The target is an arsenate reductase from Thermodesulfobacteriota, or possibly one domain of it. The site centres on its C-terminal helix and the neighbouring strands and loops.

Target sequence: MFDEKGIEITEAVEARKQKIEGDAAWKILAGADELIVGRGKKFTSFDPKKDDKEAILKVCLGRTGNLRAPTLKMGKRVVVGFNDDMYAEFVA

The binder is an antibody Fv, starting from these chains: VH: QVQLQQPGAELVKPGASVKLSCKASGYTFTVDLFHWVKQRPGRGLEWIGRIWVSKGKVAYNEKFKSKATLQVDKPSSTAYMQLSSLTSEDSAVYYCARLIIKGRLFYEYWGQGTTLTVSS VL: QAVVTQESALTTSPGETVTLTCRSSTGDGAFQPLANWVQEKPDHLFTGLIGGTSNRIPGVPARFSGSLIGDKAALTITGGQTEDEAIYFCALTYDGRQVFGGGTKLTVL

This is the structural model for those sequences.
Amino acid sequence: MFDEKGIEITEAVEARKQKIEGDAAWKILAGADELIVGRGKKFTSFDPKKDDKEAILKVCLGRTGNLRAPTLKMGKRVVVGFNDDMYAEFVA
Amino acid sequence: QVQLQQPGAELVKPGASVKLSCKASGYTFTVDLFHWVKQRPGRGLEWIGRIWVSKGKVAYNEKFKSKATLQVDKPSSTAYMQLSSLTSEDSAVYYCARLIIKGRLFYEYWGQGTTLTVSS
Amino acid sequence: QAVVTQESALTTSPGETVTLTCRSSTGDGAFQPLANWVQEKPDHLFTGLIGGTSNRIPGVPARFSGSLIGDKAALTITGGQTEDEAIYFCALTYDGRQVFGGGTKLTVL
């Protein structure tokens, strides 16, 4: 019931309403030229065309196998998760 | 309570440079960014660039990359924008807007603007 | 370059609900990561309303809310007031940049 839908773009809003699992999550991630994934206060950059699919999914999927929220798609850049520094660097 | 103070007006001659200031008051935040925006009469708003206070990192609109230089003075909580080689096309109102990111909350506060007039 | 499109003008009445929209014109999935909404009143008085698409700025009246509706960012004024007559700009983040829309002139009759 919070304002999370206001932070999330169409793809992330759909993740909240429709859990995005497995192949559907990979389709979103693989479409990126640059994938930025946040965990805690850190973030890591991936290239979905070169980096290992299972390694990417391990950090992008939550405990239930759904794409972590929030997830933003900004053209060919996808940002998974949230932390302040990551958003200041790549989003704001 | 966050407030931004900008000088109301600046009058400068063509060819000169000017340094516009934006002084912030209130609590200092870890993620604190100053955006600069240009407004001319009958034209919309143009984003010039922004500076991340704690890191000193800047991003510019390509249109303004050779015109504007963004700086920040952390001790005084003051952001600066220098505009160089002024022409009449630079006459506009210039706003600073302070973006604070705290958790998943994004608060943007606007200054009152500085009216820059470039005139012989 | 991305172009951000807003309605040029809308008319409402006191007490009515009105929704302003903001959309990227790129057509690449109509992607809108974060939207900021700002109100301009005479003479060049700018007030931030919504940050991060849905975060109401402290002190902004509760009648203002931000959301996503499909591929558009939206500003909804629930129970509009005569003092809400203003120009409303959105800014969208696209590829690490902010791009302003042209502004919506809201008239309250």
């Amino acid at each position: 019931m919070f304002d999370e839908k206001g932070i999330e773009i169409t793809e992330a809003v759909e993740a909240r309403k429709q859990k995005i699992e497995g192949d559907a999550a990979w389709k979103i991630l693989a479409g990126a030229d640059e994938l930025i994934v946040g965990r805690g206060k850190k973030f890591t950059s991936f290239d979905p065309k070169k980096d290992d699919k299972e390694a990417i999914l391990k950090v992008c999927l939550g405990r239930t196998g759904n794409l972590r929220a929030p997830t933003l798609k900004m053209g060919k850049r996808v940002v998974v998760g949230f932390n302040d520094d990551m958003y200041a660097e790549f989003v704001a | 309570q966050v407030q931004l103070q900008q000088p109301g007006a600046e009058l400068v001659k063509p060819g000169a440079s000017v340094k516009l200031s934006c002084k912030a008051s209130g609590y200092t935040f870890t993620v604190d960014l100053f955006h600069w925006v240009k407004q001319r009469p009958g034209r919309g708003l143009e984003w010039i660039g922004r500076i991340w206070v704690s890191k000193g990192k800047v991003a510019y609109n390509e249109k303004f990359k050779s015109k504007a230089t963004l700086q920040v003075d952390k001790p005084s909580s003051t952001a600066y924008m220098q505009l160089s080689s002024l022409t009449s096309e630079d006459s506009a109102v210039y706003y600073c807007a302070r973006l604070i990111i705290k958790g998943r909350l994004f608060y943007e506060y606007w200054g009152q603007g500085t009216t820059l007039t470039v005139s012989s | 370059q991305a172009v951000v499109t807003q309605e040029s003008a809308l008319t409402t009445s006191p007490g009515e609900t009105v929704t302003l929209t903001c959309r990227s014109s790129t057509g690449d999935g109509a992607f809108q990561p974060l939207a900021n909404w700002v109100q301009e009143k005479p003479d060049h008085l700018f007030t931030g309303l919504i940050g991060g698409t849905s975060n109401r700025i402290p002190g902004v009246p509760a009648r203002f809310s931000g959301s996503l509706i499909g591929d558009k960012a939206a500003l909804t004024i629930t129970g509009g007031q005569t003092e809400d007559e203003a120009i409303y700009f959105c800014a969208l983040t696209y590829d690490g940049r902010q791009v302003f829309g042209g502004g919506t002139k809201l008239t309250v009759l």

All structures and binding effects described here are computed, not measured. Numbering is sequential along each chain, rather than by an antibody scheme. Binder residues are marked heavy or light, and unmarked residues are the target's.

Trial 1 combines heavy R50A with light D28F and P33Y, and is predicted to be deleterious. No reliable pose emerges. In the starting design, heavy Arg50 hydrogen-bonds to the Ala88 backbone, light Pro33 rests against Ile9 and light Asp28 has no stable contact. Alanine cannot make that bond, although the mutations' effects are not separable.

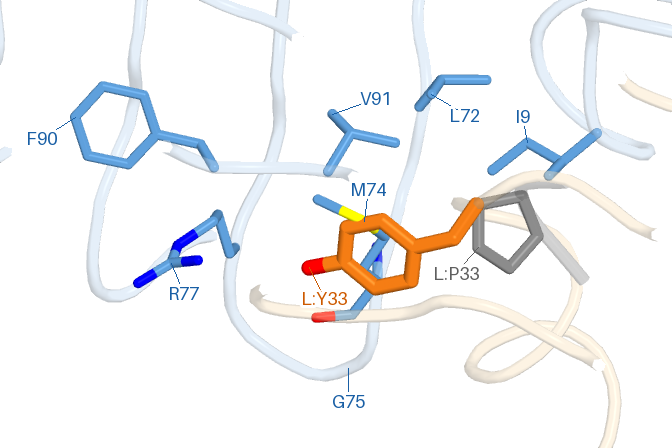
Light P33Y, overlaid on the earlier pose near Ile9, Phe90 and Val91, with the old side chain gray, the new one orange and target residues blue. Only one of the repeated predictions is pictured each time, with dashes for its possible hydrogen bonds; only those that persist from model to model count as bonds in the text.

Trial 2, heavy I101L with light A30F, is predicted to be neutral. In a shifted pose, heavy residue 101 trades packing against Ala88 for glancing contact with Asp84 and Tyr87, while light residue 30, formerly brushing Thr10, lies against Ile9. The loss and gain may cancel.

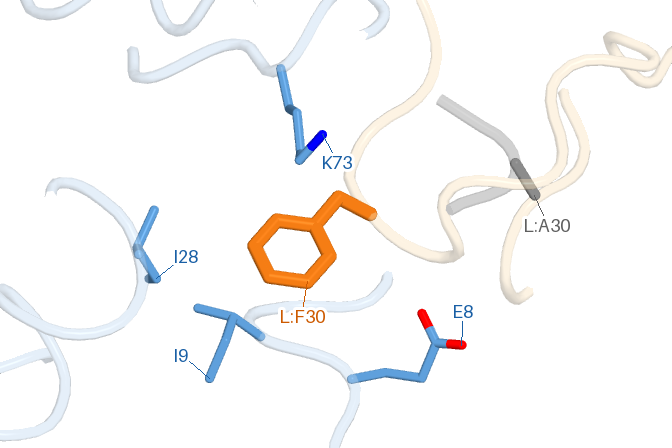
Light A30F near Glu8, Ile9, Ile28 and Lys73, with the old binder overlaid on the new pose.

With heavy G103V in trial 3, the modelled interaction is essentially unchanged. Glycine grazes Phe82 and Asp84, and valine only Asp84, so the added bulk finds little to cover. The pose moves, and light Tyr94 gains a backbone hydrogen bond with Val91.

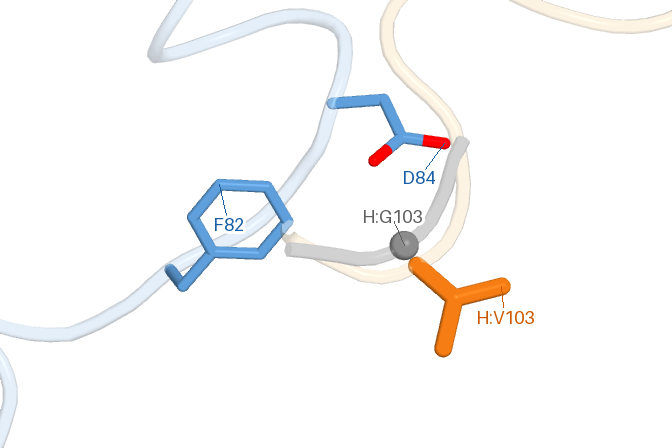
Heavy G103V beside Phe82 and Asp84.

Trial 4, carrying heavy V31P and R50I with light T53I, underperforms in silico and cannot be placed with confidence. Heavy Val31 originally lies against Asp84, and light Thr53 has no lasting contact. Isoleucine lacks the hydrogen-bond donors of heavy Arg50, and proline may also distort CDR-H1.

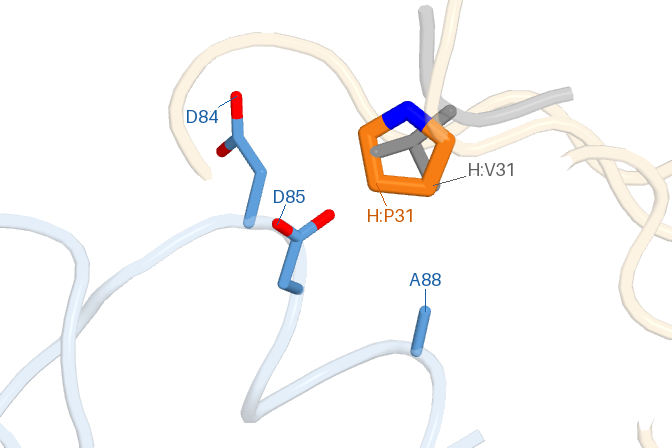
Heavy V31P near Asp84, Asp85 and Ala88.

Heavy R50S alone, in trial 5, is expected to give a weaker binder. The pose becomes uncertain, and here a single mutation is responsible. Serine can donate a hydrogen bond, but is probably too short to reach the Ala88 backbone as arginine does.

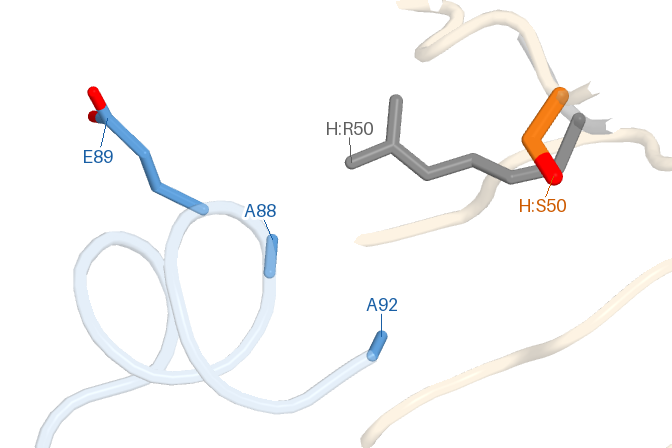
Heavy R50S with Ala88, Glu89 and Ala92.

Trial 6 joins heavy R50D and F106Q to light G52L, and the modelled interaction gets much weaker. No dependable pose remains. Aspartate brings negative charge toward an acidic helix, and glutamine replaces the ring that meets Phe82 and Tyr87. Both plausibly contribute, as might added bulk at light position 52, previously without steady contact.

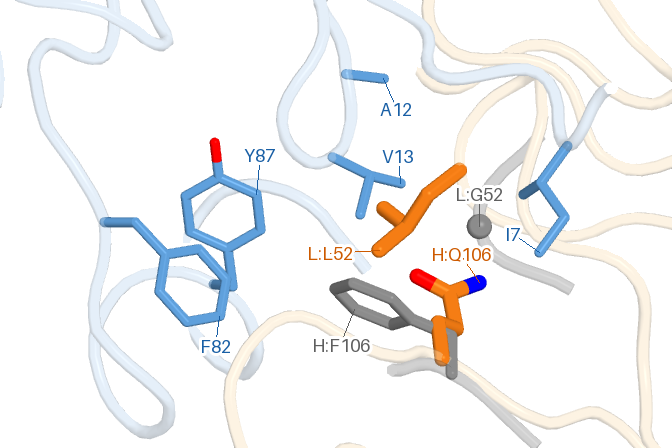
Heavy F106Q and light G52L with Ile7, Ala12, Val13, Phe82 and Tyr87.

In trial 7, heavy R50E with light D28N and N55M is predicted to be harmful. The binder's placement is unresolved. Neither original light residue holds the target, so suspicion falls on glutamate, which cannot donate to a backbone carbonyl and may repel Glu89.

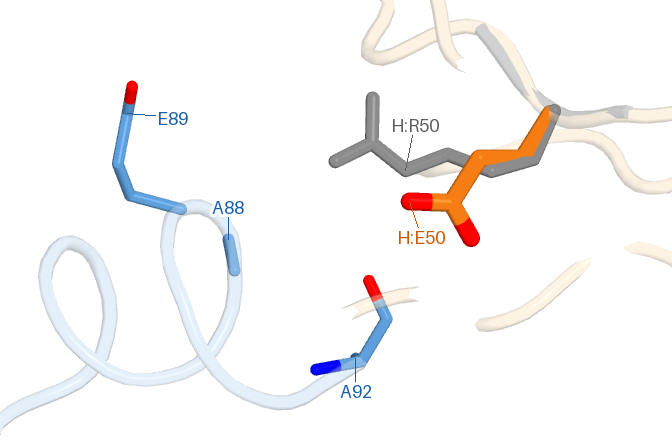
Heavy R50E, overlaid on the earlier pose, with Ala88, Glu89 and Ala92.

Light F31M and T53L, in trial 8, are predicted to be harmless but no help. As the pose shifts, a marginal contact with Ile9 disappears at light position 31 and appears at light position 53. The starting design remains the current lead.

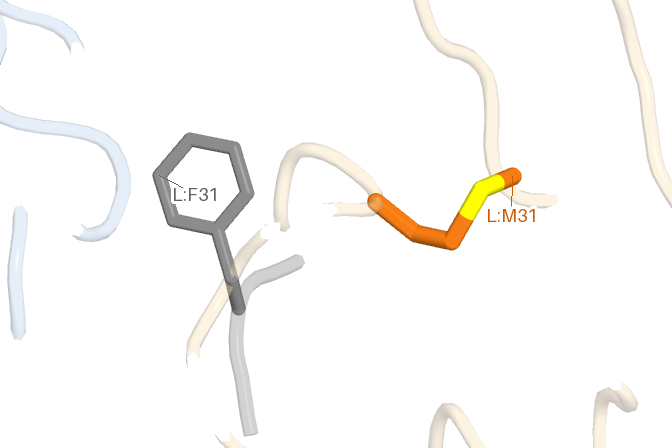
Light F31M, with the old binder overlaid on the new pose and no target residue near enough to draw.

Trial 9 introduces heavy W52D and R104K with light S54D, and is expected to be a weaker binder. The model settles on no clear pose. Heavy Trp52 originally covers Asp85, Ala88 and Glu89, heavy Arg104 lies against Pro70 and Phe82, and light Ser54 has no regular partner. Replacing a broad ring with a carboxylate between acidic residues is a likely cost.

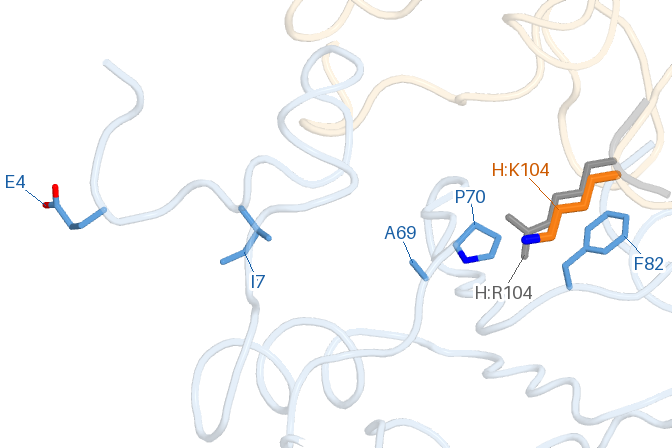
Heavy R104K near Glu4, Ile7, Pro70 and Phe82.

Heavy R104W with F106Y, trial 10, underperforms in silico. Both original residues contact Phe82, and the variant has no trustworthy pose. The larger side chains may crowd this patch, but the contacts cannot establish that.

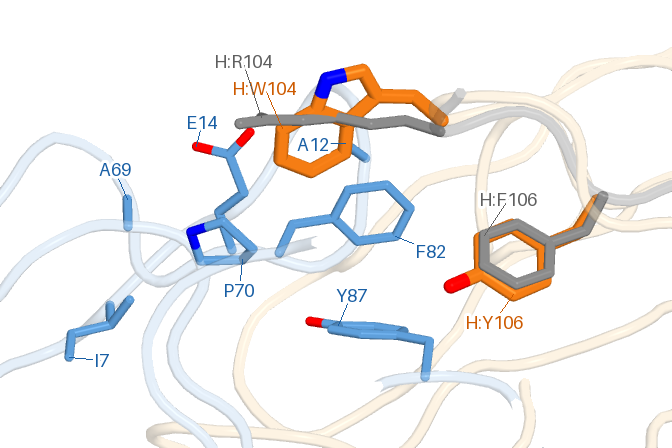
Heavy R104W and F106Y near Pro70, Phe82 and Tyr87.

Trial 11 pairs heavy W52Y with light G96Q and is expected to be a much stronger binder, becoming the current lead. Tyrosine keeps tryptophan's packing against Ala88 and Glu89 while adding a hydrogen bond to Asp85, an acceptor well suited to its hydroxyl. Where glycine only skims Phe90 and Val91, light Gln96 lies against Phe90 and forms a backbone hydrogen bond with Val91. In the adjusted pose, heavy Leu33 meets Ala92, heavy Lys55 meets Glu89, and heavy Arg50 also bonds to the Glu89 backbone. Either mutation, or both, could drive the gain.

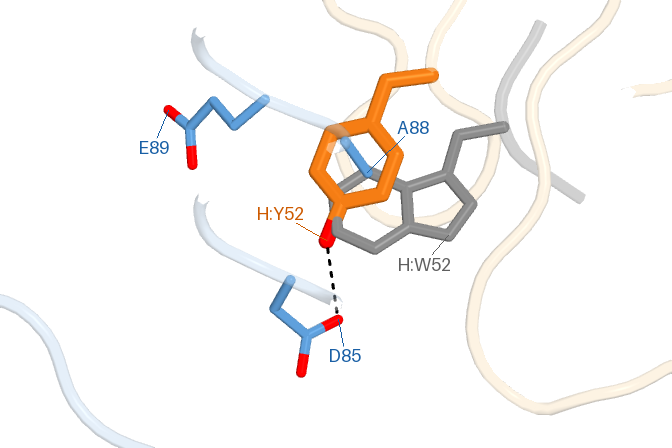
Heavy W52Y with Asp85, Ala88 and Glu89.

The modelled interaction gets weaker in trial 12, with heavy R50G and light D28T. Glycine makes none of arginine's bonds to the backbone of Ala88, Glu89 and Ala92, which is probably the main cost. A faint contact between light residue 28 and Lys73 also vanishes. The binder shifts, with light Gln96 reaching Ala92 and light Asp95 leaving Met74.

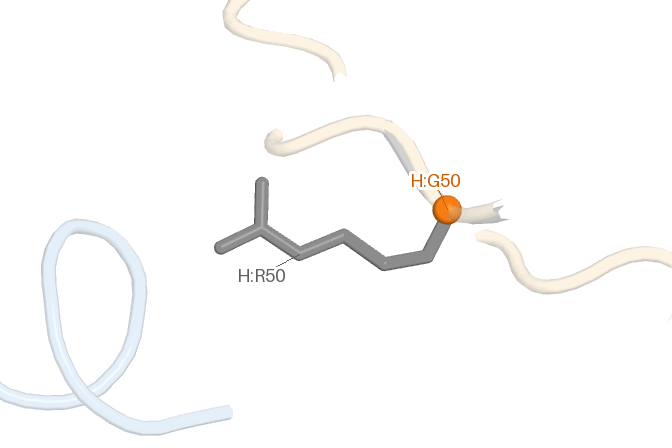
Heavy R50G, with the old binder overlaid on the new pose and no target residue within drawing range.

Trial 13, heavy K57L and G103D with light A30L, outperforms the current lead in silico and replaces it. Heavy residue 57 still lies against Glu89 but loses its salt bridge. Heavy residue 103 keeps its backbone hydrogen bond to Asp84, now with like charges close together. Light residue 30 moves from grazing Gln18 to a backbone hydrogen bond with Lys73, a residue that light Phe31 leaves as the pose changes. These mixed contacts do not clearly explain the gain.

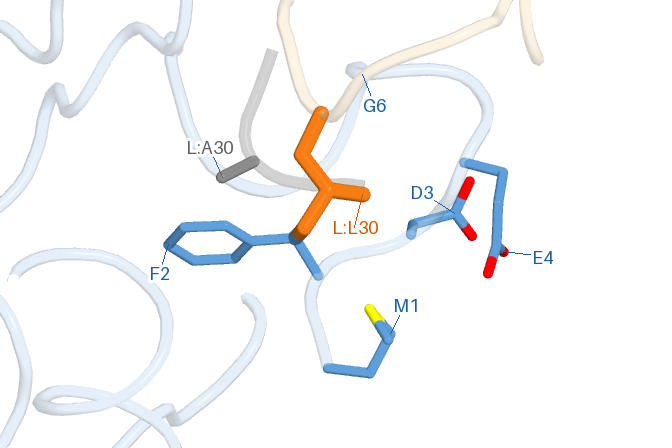
Light A30L near Met1, Phe2, Asp3 and Glu4, with the old binder overlaid on the new pose.

Light T93L, in trial 14, is predicted to be beneficial and is carried forward. Threonine packs against Ala92, whereas leucine merely brushes Val91, so the benefit is probably indirect. In the shifted pose, light Phe31 meets Thr71 and light Tyr94 hydrogen-bonds to the backbones of Gly75 and Val91. These contacts apparently outweigh lost packing between heavy Lys55 and Glu89 and between light Asp95 and Met74.

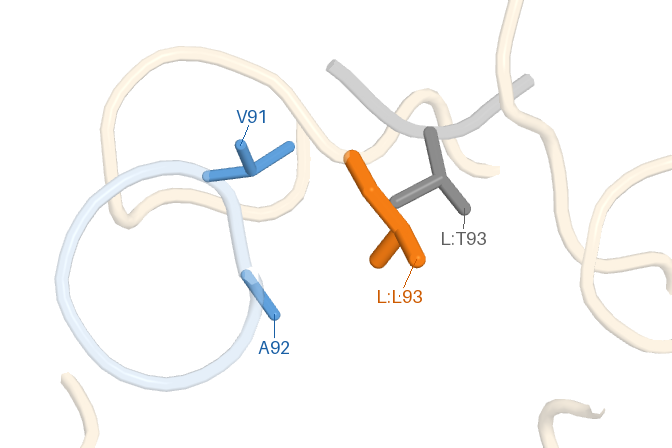
Light T93L beside Val91 and Ala92.

For heavy R104G with E108L, trial 15, the predicted effect is neutral, and the current lead stays. Glycine gives up arginine's packing against Phe82 but retains the backbone hydrogen bond to Asp84, which needs no side chain. Heavy Phe106 gains contact with Tyr87 as the pose adjusts, perhaps compensating. Heavy residue 108 has no stable contact in either form.

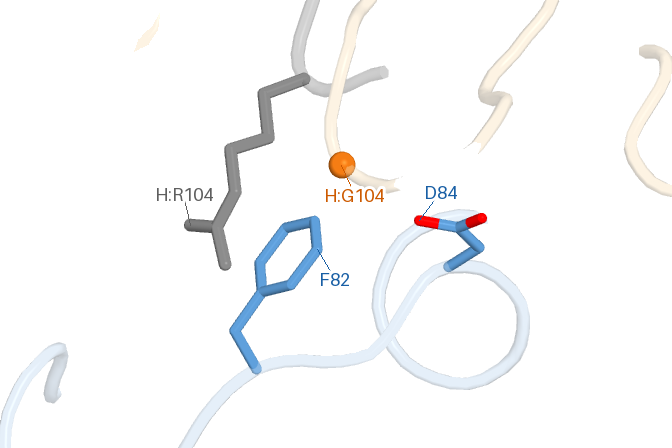
Heavy R104G beside Phe82 and Asp84.

Trial 16, heavy L33R with light S54G, is predicted to be strongly deleterious. Arginine keeps leucine's contact with Ala88 but exchanges packing against Ala92 for a hydrogen bond to its backbone. The pose shifts, and Glu89 loses its contacts with heavy Arg50 and Tyr52, while the heavy Lys55 salt bridge moves from Glu89 to Asp85. New packing of heavy Ile101 against Phe82 and heavy Phe106 against Tyr87 does not make up for this. Since light residue 54 stays out of contact, the likelier cause is a long, charged side chain disrupting the fit around heavy Arg50.

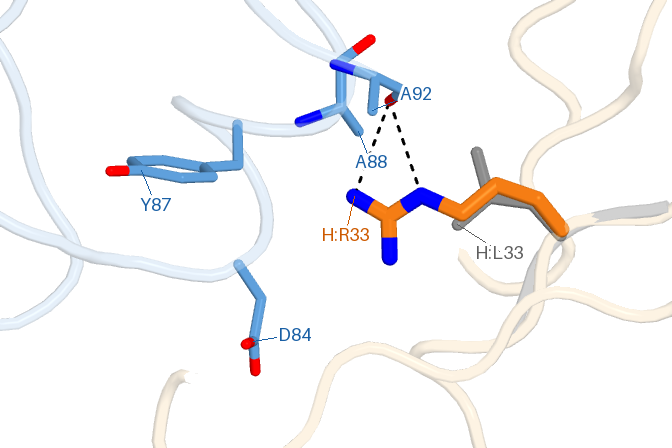
Heavy L33R near Asp84, Tyr87, Ala88 and Ala92, with the old binder overlaid on the new pose.

The best design overall comes from trial 14 and carries heavy W52Y, K57L and G103D with light A30L, T93L and G96Q. It is expected to be a much stronger binder than the starting design, and its interface is modelled with confidence.

Final sequences: VH: QVQLQQPGAELVKPGASVKLSCKASGYTFTVDLFHWVKQRPGRGLEWIGRIYVSKGLVAYNEKFKSKATLQVDKPSSTAYMQLSSLTSEDSAVYYCARLIIKDRLFYEYWGQGTTLTVSS VL: QAVVTQESALTTSPGETVTLTCRSSTGDGLFQPLANWVQEKPDHLFTGLIGGTSNRIPGVPARFSGSLIGDKAALTITGGQTEDEAIYFCALLYDQRQVFGGGTKLTVL

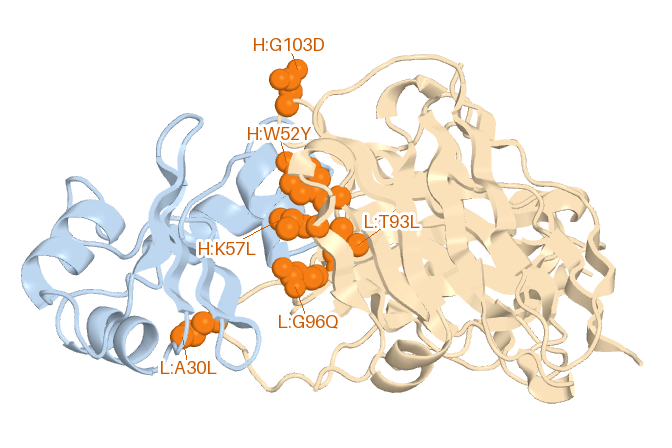
The final complex, with the target pale blue, the binder pale orange and side chains that differ from the start as orange spheres.

The predictions favor a binder that holds the target's C-terminal helix by both its backbone and its side chains. Arginine is preferred at heavy position 50, bonding to the backbone of Ala88, Glu89 and Ala92, and every variant lacking it fares worse. Around it, the favored design has compact hydrophobic residues at heavy 33 and 101 against Ala88, tyrosine at heavy 52 bonding to Asp85, and lysine at heavy 55 pairing with Glu89. Heavy Phe106 covers Phe82, while the heavy Arg104 side chain appears dispensable in this design.

On the light chain, the predictions favor leucine at 93, with Tyr94, Asp95 and Gln96 bonding to the Val91 backbone and Asp95 pairing with Arg77. Hydrophobic light Leu30 lies against Ile20 and Ile28, and light Phe31 against Thr71 and Leu72. They disfavor replacing heavy Arg50 and, on the less certain evidence of combined mutations, placing acidic residues at heavy 50 or 52, arginine at heavy 33, or larger aromatics at heavy 104 and 106 together.